Scientist: A tryptophan in a target loop stands out at this site, surrounded by nanobody side chains. The target is a bacterial spore photoproduct lyase family protein: TRIRFSVNARAAAHYEGGTDPLDARLAALGQVARAGYPVGLTIAPILPVPGWEDAYPDLIRDAADALSGVPDLDLTAELITHRFTPGSKAVLRGWYPGSDLPLDEAERVEKRTKFGSVKHVFPKPLMQAMRAHLTDSMARILPAGRVLYWT

The starting nanobody, with residues numbered sequentially along the chain, is: QVQLQESGGGLVQAGGSLRVSCAASGRTSDIILTAWFRQAPGKEREFLAAMTPSGITDYGDSVRGRFTISRDYAKNSVDLQLDGLRPEDTAVYYCAALELLPGESGFKLIGYWGQGTQVTVSS

This is the structural model for those sequences.
Amino acid sequence: TRIRFSVNARAAAHYEGGTDPLDARLAALGQVARAGYPVGLTIAPILPVPGWEDAYPDLIRDAADALSGVPDLDLTAELITHRFTPGSKAVLRGWYPGSDLPLDEAERVEKRTKFGSVKHVFPKPLMQAMRAHLTDSMARILPAGRVLYWT
Amino acid sequence: QVQLQESGGGLVQAGGSLRVSCAASGRTSDIILTAWFRQAPGKEREFLAAMTPSGITDYGDSVRGRFTISRDYAKNSVDLQLDGLRPEDTAVYYCAALELLPGESGFKLIGYWGQGTQVTVSS
Repeated sequence: TRIRFSVNARAAAHYEGGTDPLDARLAALGQVARAGYPVGLTIAPILPVPGWEDAYPDLIRDAADALSGVPDLDLTAELITHRFTPGSKAVLRGWYPGSDLPLDEAERVEKRTKFGSVKHVFPKPLMQAMRAHLTDSMARILPAGRVLYWT
Repeated sequence: QVQLQESGGGLVQAGGSLRVSCAASGRTSDIILTAWFRQAPGKEREFLAAMTPSGITDYGDSVRGRFTISRDYAKNSVDLQLDGLRPEDTAVYYCAALELLPGESGFKLIGYWGQGTQVTVSS
């Protein structure tokens, strides 16, 4: 069974209201991988904070360093962006007025529990920029990691 | 705290070119995305192009290949070069920015819009 570790870039931890114990998590990732277990790296939530273009490759580099020298590494990666509360939706609706994007809570609620918050993503141009940068960085820096999905 | 000012609009003949510029003032260090939109009378606002602070770009499908977003470091502005203009490109062109700030329970997303600059393409 695959053992998964959730991590985030240090710059993003400031925006989540706390200090991320990243070093300990990466050390554990390395230890488990050296013991021969299949491992997973979950980068979540990916936030486009100031400096994110460097912070996420730096995180991927730190993960690659922690996994250095692991024989027959079996690594997957999951890249997960943040999902918004209703307050943040009002700002995003200003970027996509009308019916061109499915930001309408009514359309989404019919396919959910009817009472849960509708989850939103960052604007499409920003999501595309982050996806390209993160997946390219994974491919360059930690190619042994199979990226399972981006969401 | 962030103010956006567009400039460079005007009247141009079909097939012509124009450059619009977006200058940001105030506390700009937390801006994560600058974008250009346009709105013609009776139509919804349309996304045109966006750029991250490091220069990663994206474009709307209707303008890909004709419009180019770039940063002018001398003017400290984000510009949109409008080439191959057509009468249907007539619109008010708006600069927009997203700011991401830390908050007590996470982060705070703030959007800013400029006043717009009119581009009119005659045929």

Colleague: That is the target's Trp95, which meets binder Leu33, Ala35, Phe37, Ala96, Leu98 and Trp113. All structures and outcomes here are computed, with no experiment behind them. Each round is compared with the running best, initially this sequence.

Scientist: What does p.Gly111Trp do in CDR3?

Colleague: It is predicted to be deleterious. The glycine only grazes target Val91, and with tryptophan no reliable pose emerges. There may be no room for a large ring.

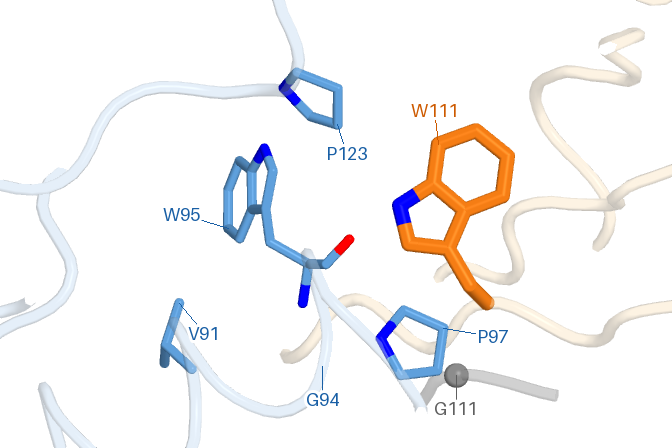
Binder p.Gly111Trp near target Val91, Gly94 and Trp95, with the old side chain gray, the new one orange and target residues blue. Dashes in these pictures mark polar contacts in a single prediction; the discussion ignores those that don't recur across predictions.

Scientist: And p.Ala97Leu, also in CDR3?

Colleague: That is expected to hurt. Alanine brushes target Trp95, while leucine leaves the complex without a dependable model, perhaps because it crowds its neighbours.

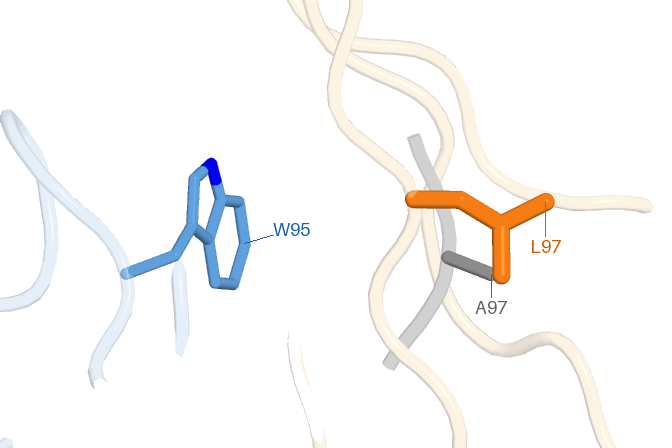
Binder p.Ala97Leu beside target Trp95.

Scientist: What about p.Ile56Gly in CDR2?

Colleague: The modelled interface deteriorates. Isoleucine rests against target Trp52 and Ala129, whereas glycine gives no trustworthy pose. Removing the hydrophobic cover from those helical residues is a plausible cause.

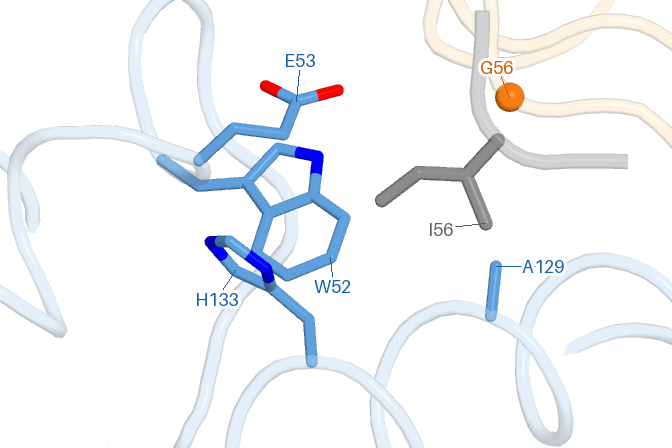
Binder p.Ile56Gly with target Trp52, Glu53, Ala129 and His133.

Scientist: How does p.Pro102Tyr fare in CDR3?

Colleague: It is predicted to impair binding. Proline lies against target His14 and Tyr15, and the tyrosine variant cannot be placed with confidence. Its bulky ring may fit poorly there.

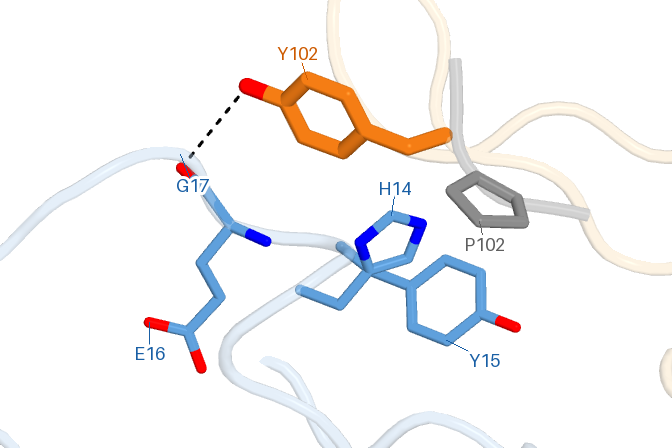
Binder p.Pro102Tyr near target His14 and Tyr15.

Scientist: And p.Asp58Val in CDR2?

Colleague: The modelled interface improves greatly, making this the running best. Aspartate touches target Pro125; valine keeps that contact and adds Gln128 and Ala129. A nonpolar side chain probably suits this helix face better than a charge that must shed water. Contacts also change elsewhere: binder Leu33 gains target Pro125, while binder Ala50 loses it.

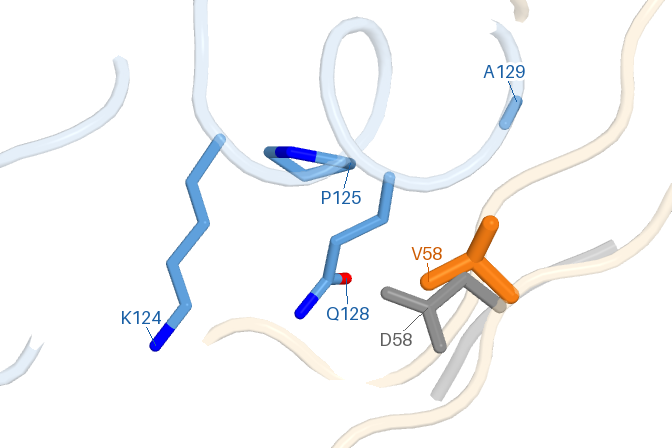
Binder p.Asp58Val with target Pro125, Gln128 and Ala129.

Scientist: With Val58 in place, what does p.Leu109Tyr do?

Colleague: It is predicted to be strongly deleterious. This CDR3 leucine now sits against target Phe122, and tyrosine yields no credible pose. A longer, rigid side chain with a hydroxyl may be hard to accommodate on that nonpolar surface.

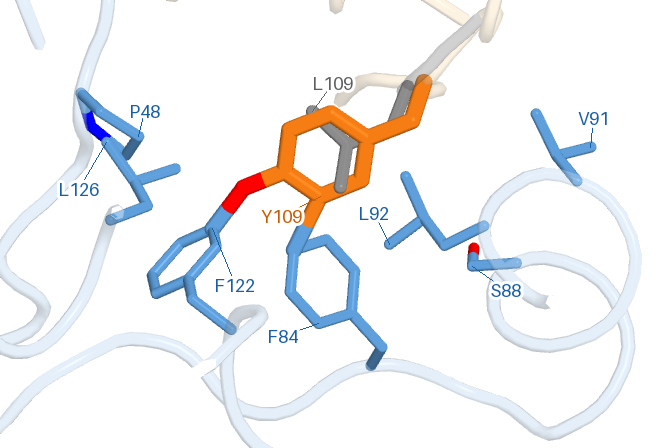
Binder p.Leu109Tyr among target Phe84, Val91, Leu92 and Phe122.

Scientist: What about p.Phe107Met, nearby in CDR3?

Colleague: It is expected to hurt. Phenylalanine contacts target Leu47, His82 and Phe122. Methionine retains Leu47 and His82 but trades Phe122 for Tyr15, and binder CDR1 loses contact with target Pro50 and Pro125. A flat ring seems to suit this aromatic cluster better than a flexible chain.

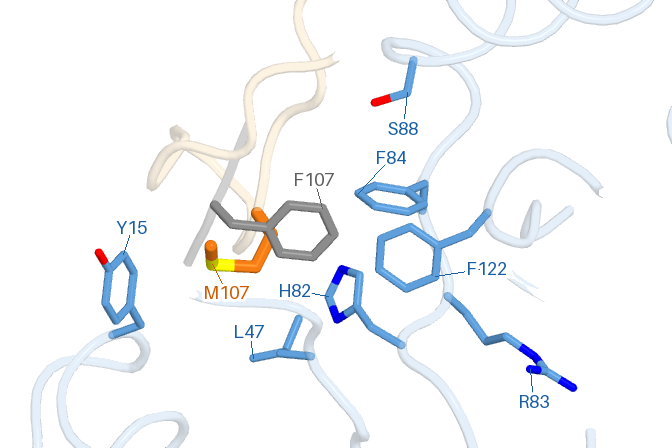
Binder p.Phe107Met with target Tyr15, Leu47, His82 and Phe122.

Scientist: And p.Leu98Trp in the same loop?

Colleague: The prediction is that it impairs binding. Leucine bridges target Trp95 and Pro123, but tryptophan holds only Pro123. The nanobody shifts, and its Leu33 also comes off target Trp95, suggesting that the larger ring disrupts the fit around that residue.

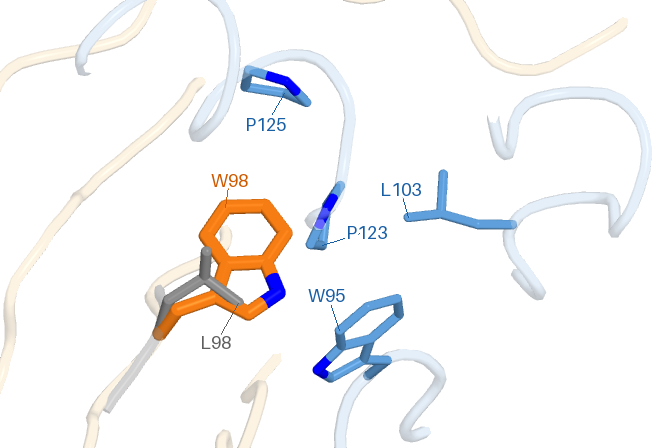
Binder p.Leu98Trp near target Trp95 and Pro123, with the old binder laid onto the new pose.

Scientist: What happens with p.Thr52Val in CDR2?

Colleague: The modelled interface deteriorates sharply. Threonine lies against target Glu53 and hydrogen-bonds to it; valine contacts target Leu126 instead. The side chains are nearly the same shape, so the missing hydroxyl is the likely explanation.

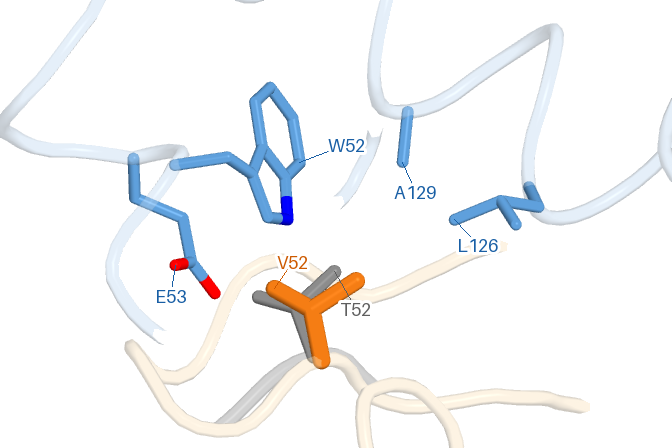
Binder p.Thr52Val with target Glu53 and Leu126.

Scientist: How about p.Pro102Leu?

Colleague: It is predicted to be beneficial and joins Val58 in the running best. Proline at this stage touches only target Tyr15, while leucine also reaches Val49 and Pro50. Binder Leu98 gains target Leu126, although binder Ser54 loses a backbone hydrogen bond to target Glu53. The new contacts need not be the cause, since replacing proline also frees the loop's backbone.

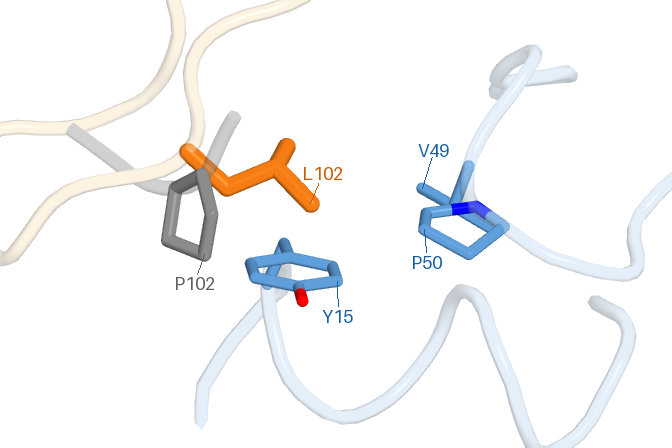
Binder p.Pro102Leu with target Tyr15, Val49 and Pro50.

Scientist: What does p.Leu98Val do on that background?

Colleague: It is expected to hurt badly. Leucine spans target Trp95, Pro123 and Leu126, whereas valine makes no lasting contact and the pose moves. With tryptophan apparently too large and valine too short, this position seems to need leucine's size and reach.

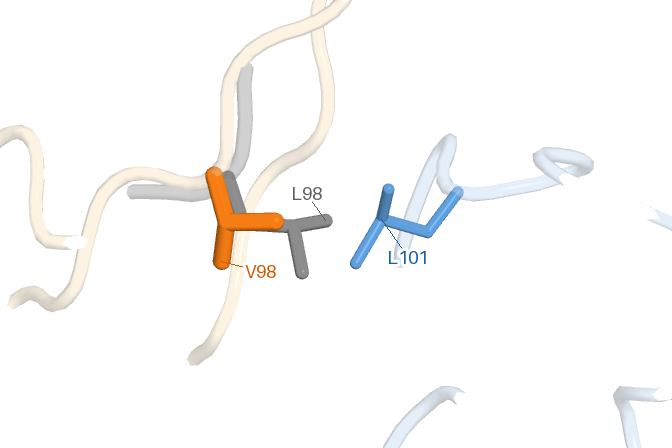
Binder p.Leu98Val with target Leu101, the old binder laid onto the new pose.

Scientist: And p.Ile32Tyr in CDR1?

Colleague: It is predicted to impair binding severely. Isoleucine nestles against target Pro48 and Leu126, and tyrosine leaves no convincing pose. That hydrophobic spot probably takes only a compact side chain.

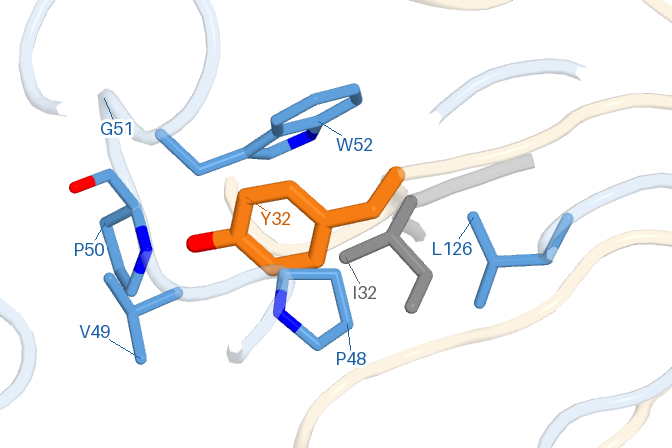
Binder p.Ile32Tyr near target Pro48, Trp52 and Leu126.

Scientist: What about p.Lys108Gln in CDR3?

Colleague: It is predicted to be neutral, so Lys108 stays. Neither residue engages the target consistently. Nearby contacts rearrange, with binder Phe107 exchanging target Phe84 and Phe122 for Tyr15, but the charge here appears to matter little.

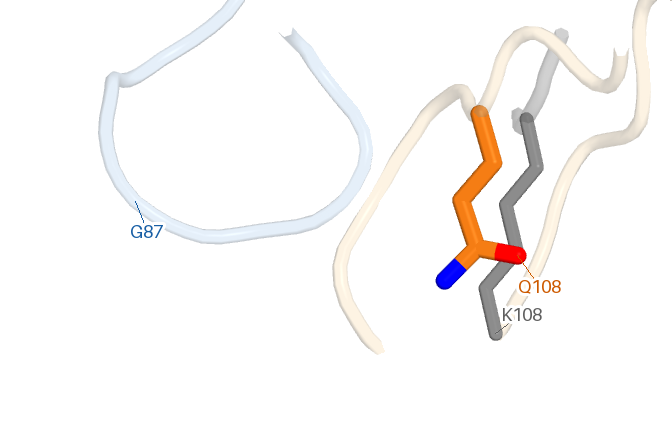
Binder p.Lys108Gln near target Gly87.

Scientist: And p.Ile56Leu?

Colleague: The modelled interface is about as good as before, and Ile56 is retained. Isoleucine currently contacts target Glu53 and His133; leucine contacts Ala129 and His133. Taken with the glycine result, this suggests that hydrophobic bulk matters more than exact branching.

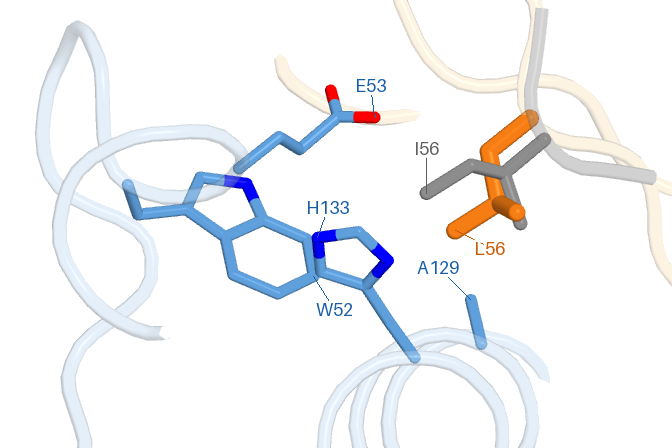
Binder p.Ile56Leu with target Glu53, Ala129 and His133.

Scientist: What does p.Leu102Gly do?

Colleague: It is expected to make little difference, and the running best keeps Leu102. Leucine covers target Tyr15, Val49 and Pro50, while glycine merely skims Tyr15. Those contacts therefore look dispensable. The earlier gain may come from removing proline, provided the replacement is less bulky than tyrosine, though tyrosine's result comes from the starting background.

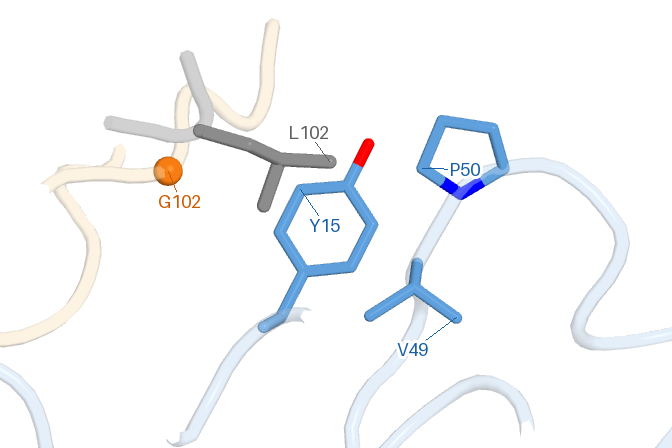
Binder p.Leu102Gly with target Tyr15, Val49 and Pro50.

Scientist: And p.Phe107Gly?

Colleague: That is predicted to be deleterious. The ring contacts target Leu47, His82, Phe84 and Phe122, while glycine has only glancing contact with His82 and Phe84. As with methionine, the loss of aromatic packing is the probable cost.

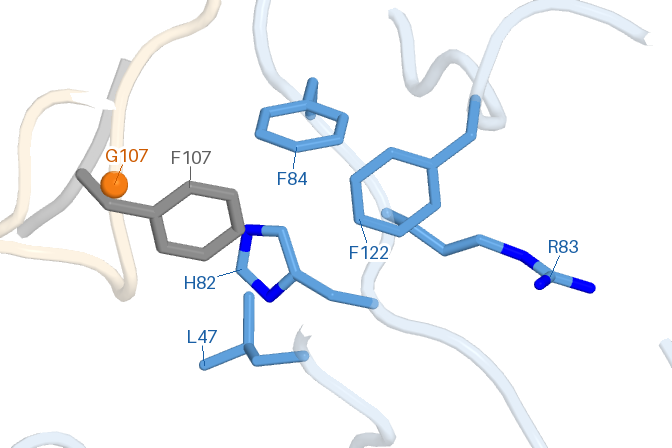
Binder p.Phe107Gly with target Leu47, His82, Phe84 and Phe122.

Scientist: How does p.Ser54Gly fare in CDR2?

Colleague: It is expected to help, and it is carried forward. Serine hydrogen-bonds to target Glu53; glycine does so through its backbone, and binder Ile56 gains target Ala129. Glycine's flexibility may let the loop settle closer to the glutamate.

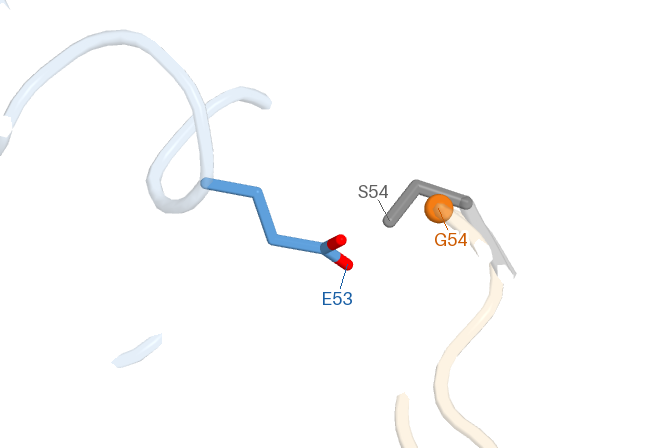
Binder p.Ser54Gly beside target Glu53.

Scientist: Which design comes out best overall?

Colleague: The one carrying p.Ser54Gly+p.Asp58Val+p.Pro102Leu. Its interface is confidently modelled and predicted to be far better than the starting one. Its sequence is: QVQLQESGGGLVQAGGSLRVSCAASGRTSDIILTAWFRQAPGKEREFLAAMTPGGITVYGDSVRGRFTISRDYAKNSVDLQLDGLRPEDTAVYYCAALELLLGESGFKLIGYWGQGTQVTVSS

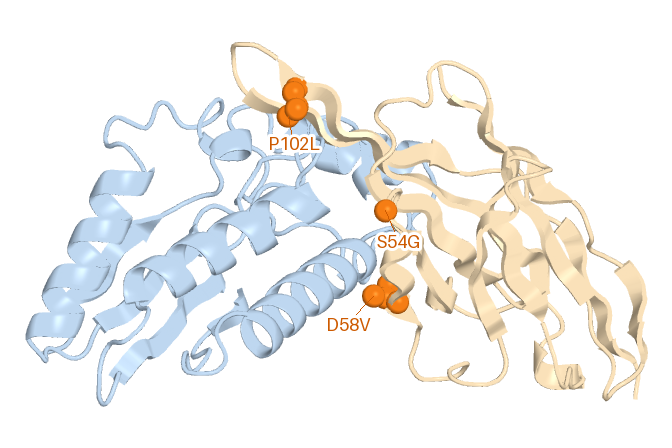
The whole final complex, with the target pale blue, the binder pale orange and side chains that differ from the start as orange spheres.

Scientist: So what does this target want from a binder?

Colleague: The predictions favor a closely fitted hydrophobic surface. Binder Leu98 bridges target Trp95, Pro123 and Leu126, with Ile32 against target Pro48 and Leu126, and Leu109 against target Phe84 and Pro123. Binder position 107 does best with an aromatic ring among target Leu47, His82, Phe84 and Phe122.

In CDR2, they favor valine over aspartate at 58 and isoleucine or leucine at 56, facing the target helix around Ala129. Target Glu53 calls for hydrogen-bond donors, supplied by the binder's Thr52 hydroxyl and Gly54 backbone. Binder position 102 accepts leucine or glycine, and 108 accepts lysine or glutamine.

The predictions argue against large rings at binder positions 32, 98, 102, 109 and 111, against enlarging Ala97 to leucine, against trimming 56, 98 or 107, and against losing the hydroxyl at 52.